# Designing a minibinder against a Bacillota fructokinase

A helical tryptophan is the most distinctive residue of this site on a Bacillota fructokinase, which also takes in a strand and neighbouring helices and loops. All structures and binding outcomes here were predicted by computation, and none came from an assay.

Target sequence: MVLVTKSKSSPTPIFYRDADYHIEYSDELKYLIENTKIVHFSSWPISRNPSRSTVEILIDECKKYDVLVCYDPNYHSMIWERGHDGREYIKSLIAKVDIIKPSKDDAERIFGKDTPENQLNKFLDLGAKLVILTLGKDGAIVSNGEEIIRFNTLADEVVDTTGAGDAFWSGFYSGLIKGYTLKKSLELGFAVSAYKLRYVGAIVDLPDIETLKSMYDL

Starting minibinder: MEEIARRYQALFNVDPDNPFELERLEYDEKARVYIATYRDSDGITIVVRFTKEGNILLIHIELPEN

Co-folded model of the target and the binder:
Amino acid sequence: MVLVTKSKSSPTPIFYRDADYHIEYSDELKYLIENTKIVHFSSWPISRNPSRSTVEILIDECKKYDVLVCYDPNYHSMIWERGHDGREYIKSLIAKVDIIKPSKDDAERIFGKDTPENQLNKFLDLGAKLVILTLGKDGAIVSNGEEIIRFNTLADEVVDTTGAGDAFWSGFYSGLIKGYTLKKSLELGFAVSAYKLRYVGAIVDLPDIETLKSMYDL
Amino acid sequence: MEEIARRYQALFNVDPDNPFELERLEYDEKARVYIATYRDSDGITIVVRFTKEGNILLIHIELPEN
């Protein structure tokens, strides 16, 4: 929720963070991992304890059960504790992550400016098994370390970027769950994201898969 | 909070013939997070942990039971 007050011009927007780091590890969470195929986390729960420790334990459990670990960095320096910007912590965690989807901005905030290919390789060198580097209007590059697959942007109209990352993940996971190949799952994720970008707000009623394929020549 | 949970439901409904439906919405008072559980007709389950502001913290996806 974005709170708009008389202090809208305040120089310091304050996210209310009271609930986003209180997740503690439990036997219930451990049991759920045993039955899980995909775990997805963002930077929010790893930015502070106790949720940081909980996510670390969950990731370690995921490796025991062949659970796919997916990470969305969505880096913002402001979510980390004072005196720490989280970059070194994120770098240390990447070796435990199967799929990471950094934006160009995430990569630059974590590693500094560099070419997209060098940024991709930095994530791979840290141990990520699949890197999905999004480049905005320049599309995306994806690699597992053996080859680079390039995707042109599918977005033809950008009205509101809110929720576009979540839309990508939802399409991507839906493809994986339905048994699509990696490439087709990526295409579906990018198509859902492109469709969402055309509309205001985070909630968009999606057309059926065949309509999406037709709209974006997939 | 139901509105936020339905927002995430819409994002996962890529296949309109087999939609995910919100099965359960809970509040974990100790962790101070909402837990939304979605299920499709094949029994595939998505669980989203999110803040009252709508920030996704964790997602996990489970296979259907035997």

In the starting model, the binder's fourth strand formed backbone hydrogen bonds with target Lys37, Ile38 and His40, while its first helix lay against Ala167, Ser170 and Ile203. Each variant was built on the best design so far, called the parent. Substitutions are always in the binder, and the contact partners named are always the target's.

1. R49F replaced a third-strand arginine that only grazed target Ile23, Leu29 and Leu32. In a word, the prediction was worse, and the parent stayed. The variant could not be placed reliably on the target, which such faint original contacts do not explain.

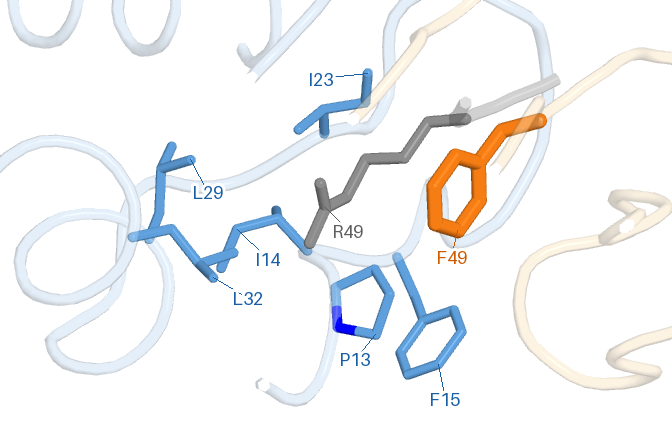
R49F near target Ile23, Leu29 and Leu32, with the old side chain gray, the new one orange and target residues blue. Each close-up shows one of several predicted models, with close polar atoms joined by dashes; a bond that most other predictions lack is treated as absent in the text.

2. L58A shortened a fourth-strand leucine that rested against target Phe41. With this substitution, predicted affinity fell far below the parent's. No dependable pose emerged, perhaps because alanine left a nonpolar space unfilled.

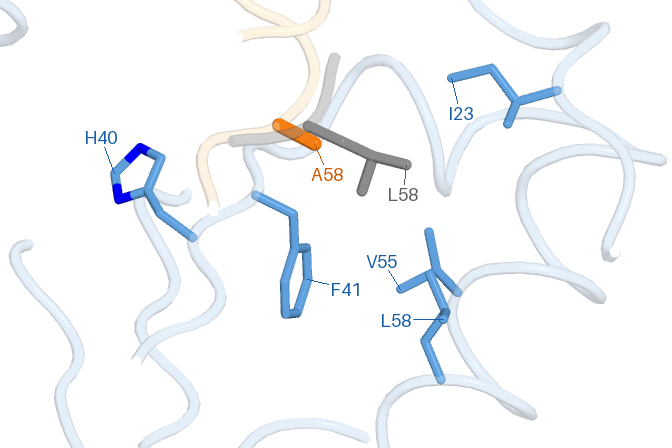
L58A with target Ile23, Phe41 and Leu58.

3. I61S changed a fourth-strand isoleucine that paired its backbone with target Lys37 and Ile38 and set its side chain against Ile38, Tyr173 and Ile177. Under I61S, computed affinity went down. The binding position became uncertain. Serine retains the backbone groups, so lost hydrophobic bulk was the likelier cause.

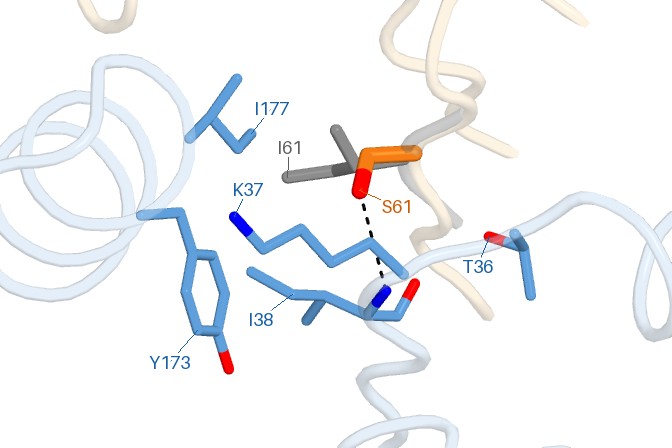
I61S with target Lys37, Ile38, Tyr173 and Ile177.

4. I44L+L58K altered the binder's third-strand contact with target Ile177 and its fourth-strand contact with Phe41. Modelled binding strength was far lower than the parent's. There was no trustworthy pose. Burying lysine's charge would be costly, though the two substitutions were not separated.

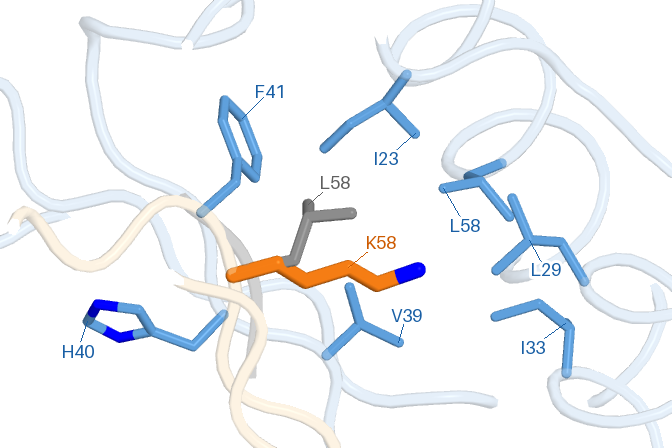
L58K, laid onto the parent's pose, with target Ile23, Val39 and Phe41.

5. A31K+I44T+L57D changed binder Ala31, a loop residue beside target Ile23; Ile44, against Ile177; and fourth-strand Leu57, which touched Asp20, Ile23, Trp44 and Pro45. Taking on all three brought a large predicted loss of binding. No settled pose was found. Each made a nonpolar contact polar or charged, so any could have contributed.

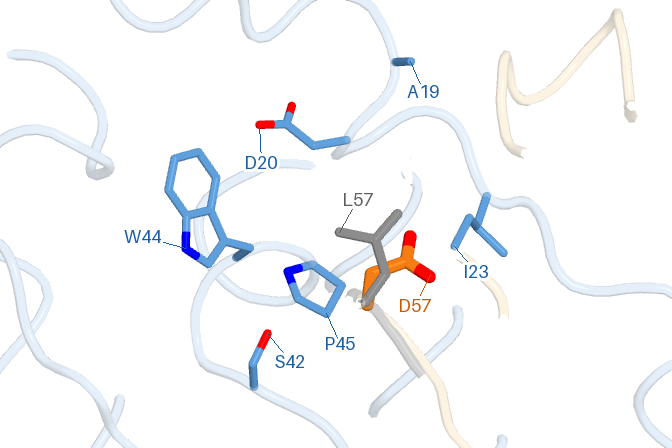
L57D, laid onto the parent's pose, with target Asp20, Ile23, Trp44 and Pro45.

6. L58Y put an aromatic ring in place of the binder leucine beside target Phe41. Compared with the parent, it was predicted to reduce affinity sharply. The pose was again unreliable. Together with alanine and lysine, this suggested a space suited to a medium-sized, pliable, nonpolar side chain.

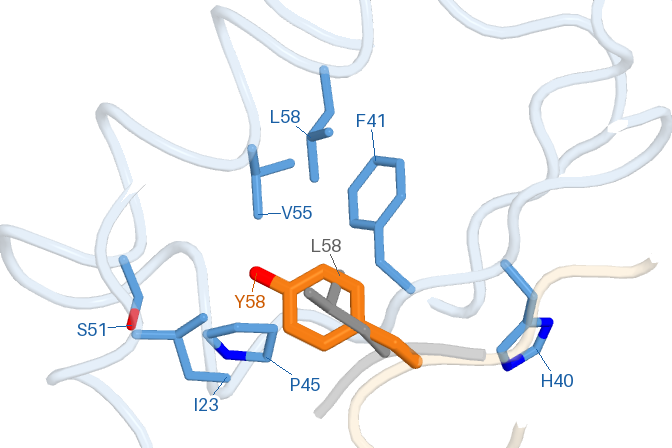
L58Y with target Phe41, Val55 and Leu58.

7. N55R lengthened a binder loop residue that just brushed target Trp44. In a word, the prediction was better, and this became the parent. Arg55 lay against Trp44 and formed a salt bridge with Asp20, while binder Arg32 reached His22 and binder Leu58 reached Ile23. Arginine's long, cationic side chain plausibly suited an aromatic ring with an acid nearby.

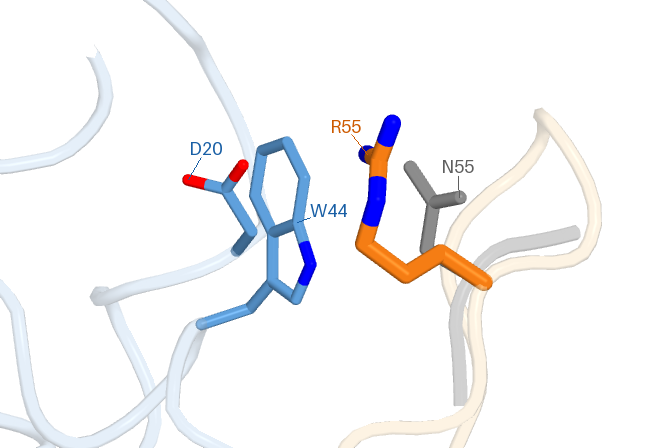
N55R with target Asp20 and Trp44.

8. R32G+R55N removed a second-strand arginine that bridged to target Asp18 and touched Ala19 and His22, and undid the previous substitution. Predicted affinity roughly matched that of the parent, which was kept. Both salt bridges vanished, but Asn55 touched Trp44 and binder Leu57 gained a backbone hydrogen bond with Ser42. Neither bridge therefore seemed essential.

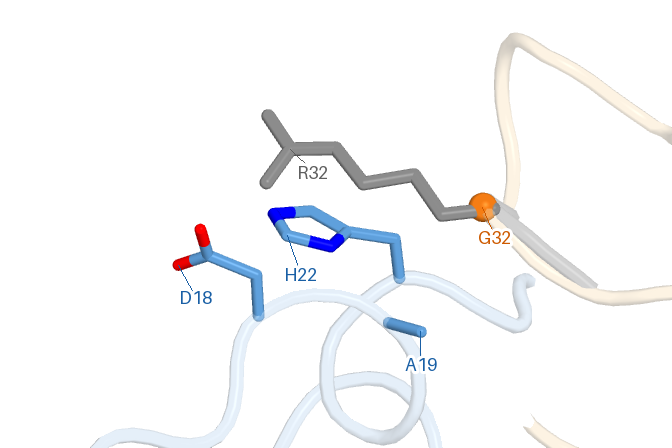
R32G with target Asp18, Ala19 and His22.

9. I56K changed a binder loop residue whose backbone hydrogen-bonded to target Ser42. Under I56K, computed affinity held about steady, and the parent stayed. Lys56 formed a salt bridge with Asp166, but binder Leu58 lost touch with Ile23 and Phe41, so gain and loss may have cancelled.

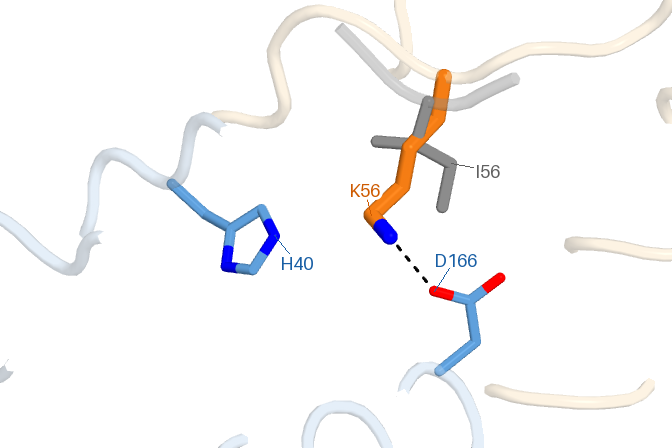
I56K with target His40 and Asp166.

10. E62L replaced a fourth-strand glutamate lying against target Asn35. Modelled binding strength was far higher than the parent's, and the substitution was carried forward. Leu62 kept Asn35 and added Leu32, while binder Arg49 gained a salt bridge with Glu28 and contact with Leu29. Leucine probably covered this helix's nonpolar face better than a carboxylate could.

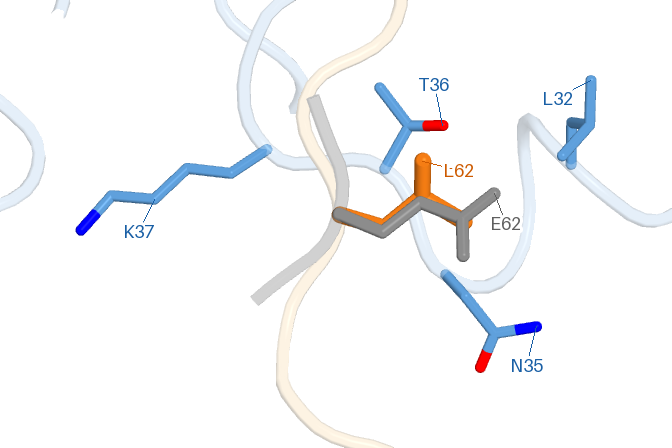
E62L with target Leu32 and Asn35.

11. I59H changed a fourth-strand isoleucine that met target His40 through both backbone pairing and side-chain contact. The predicted result was a large loss of binding. His59 kept those contacts and added Tyr173, but binder Phe12, Ile56 and Leu58 lost Ser170, Ser42 and Phe41, respectively. The polar ring may have fitted poorly and shifted its neighbours.

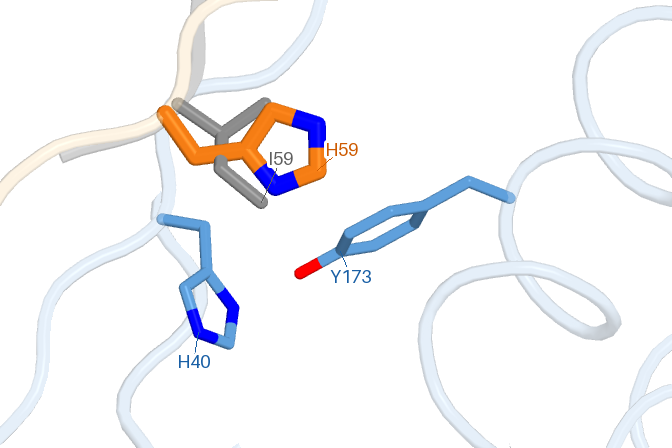
I59H with target His40 and Tyr173.

12. R7Y replaced a first-helix arginine touching target Ile203. It was predicted to roughly preserve affinity, and was not retained. Tyr7 hydrogen-bonded to the Ala202 backbone and spread across Ala202, Ile203 and Val204. Losing binder Asp15's salt bridge with Lys178 and Pro16's contact with Asp208 perhaps offset this.

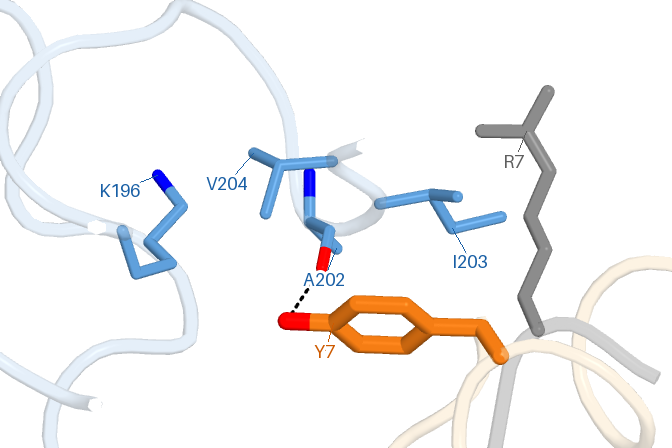
R7Y with target Ala202, Ile203 and Val204.

13. N13S+T51D changed two binder loop residues: Asn13, which had no steady partner, and Thr51, which touched target Asp20. In a word, the prediction was better, and both were carried forward. Ser13 skimmed Leu206, and Asp51 sat near the like-charged Asp20, neither of which explains the gain. Binder Val14 added contacts with Ser170 and Leu206 while losing a backbone bond to Ile209, so a loop adjustment may have helped.

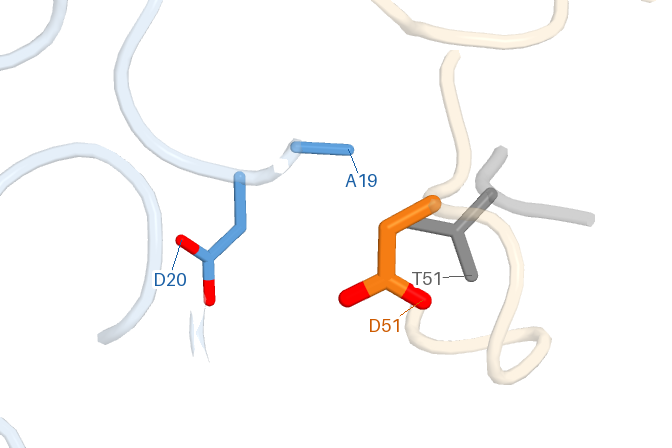
T51D with target Ala19 and Asp20.

14. L11F+L57F enlarged binder Leu11, on the first helix against target Asp166 and Ala167, and Leu57, against Asp20, Ile23, Trp44 and Pro45. Predicted affinity decreased relative to the parent. The rings added Lys196 and Ala19, respectively, but Leu11's backbone bond to Ser170 disappeared, as did binder Val14's contacts with Ser170 and Leu206. One or both rings may have been too bulky.

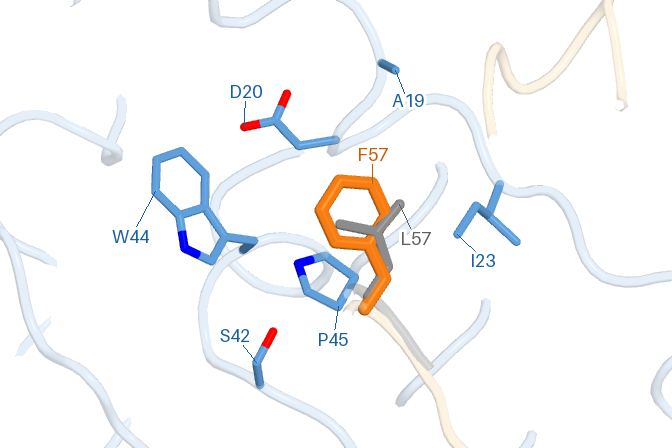
L57F with target Ala19, Ile23, Trp44 and Pro45.

15. L62Y replaced the binder leucine touching target Leu32 and Asn35. Under L62Y, computed affinity went down. Tyr62 kept Leu32 but traded Asn35 for Thr36, which binder His60 stopped touching. A compact aliphatic side chain apparently suited this spot better than a phenol ring.

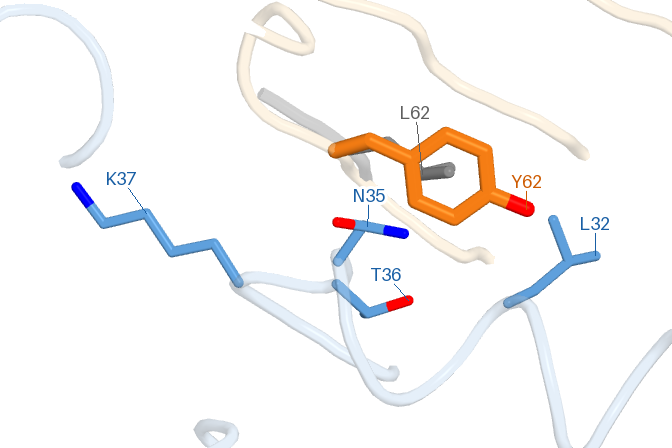
L62Y with target Leu32, Asn35 and Thr36.

16. R49F+L58M+H60F changed three binder strand residues. Arg49 had bridged to target Glu28 and touched Leu29, Leu58 had met Phe41 and the target's own Leu58, and His60 had touched Leu32, Thr36 and Val39. Modelled binding strength was higher, and this became the parent. Phe49 kept Leu29 without the bridge, Met58 exchanged Phe41 for Ile23, and Phe60 added Ile33 and target Leu58. Binder Tyr8 also gained a hydrogen bond to Asp166. Fuller hydrophobic burial was a plausible cause, but no single substitution can be credited. R49F alone had fared worse in an earlier parent, so its effect may depend on context.

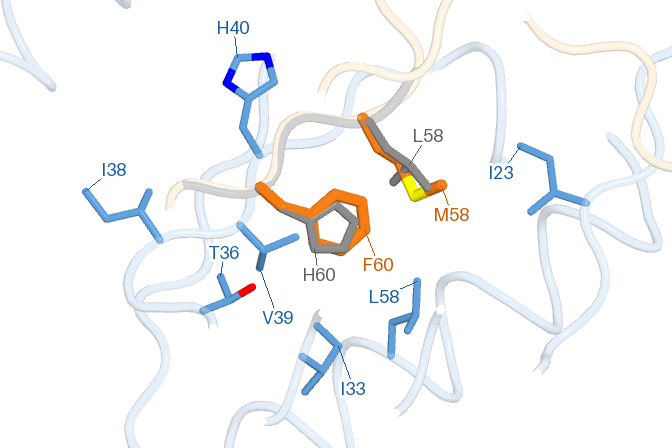
H60F and L58M with target Ile23, Ile33, Thr36, Val39 and Leu58.

17. D51V replaced the binder loop aspartate, by then resting against target Tyr21. The predicted result was essentially no change in binding, and the parent stayed. Val51 touched Ala19 and Asp20, and binder Arg32 bridged to Asp18, but Tyr8 lost Asp166. The charge at position 51 apparently mattered little.

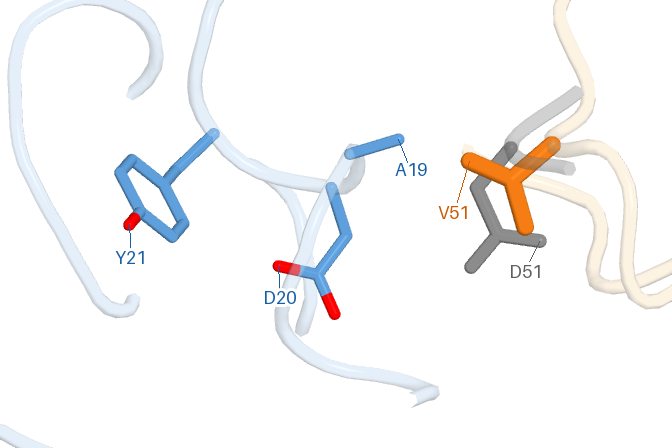
D51V with target Ala19, Asp20 and Tyr21.

Variant 16 was the best overall, carrying N13S+R49F+T51D+N55R+L58M+H60F+E62L. It was predicted to bind far better than the starting design, with a confidently modelled interface.

Final minibinder: MEEIARRYQALFSVDPDNPFELERLEYDEKARVYIATYRDSDGITIVVFFDKEGRILMIFILLPEN

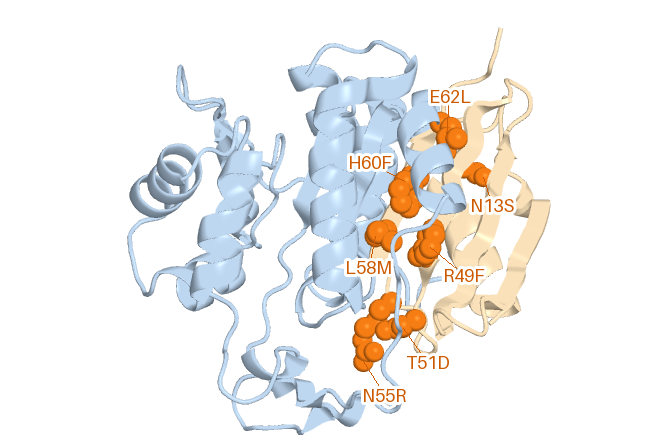
The whole final complex, with the target pale blue, the binder pale orange and side chains that differ from the start as orange spheres.

The predictions favored an interface carried by binder positions 57 to 62, a strand pairing with target Lys37, Ile38, His40 and Ser42 and presenting nonpolar side chains. They favored leucine at 57 against Trp44 and Pro45, leucine or methionine at 58, isoleucine at 59 beside His40, and isoleucine at 61 against Tyr173 and Ile177. Leucine at 62, covering target Leu32, gave the largest single predicted gain. Phenylalanine at 60 and leucine at 11 were also favored, though neither position was tested alone.

Around the edge, arginine at binder position 55 was favored beside Trp44, while positions 7, 32, 51 and 56 appeared tolerant, and an extra salt bridge was no guarantee of better predicted binding. The predictions argued against shrinking the strand's hydrophobic residues, putting charged or polar groups in their place, or fitting tyrosine at 58 or 62.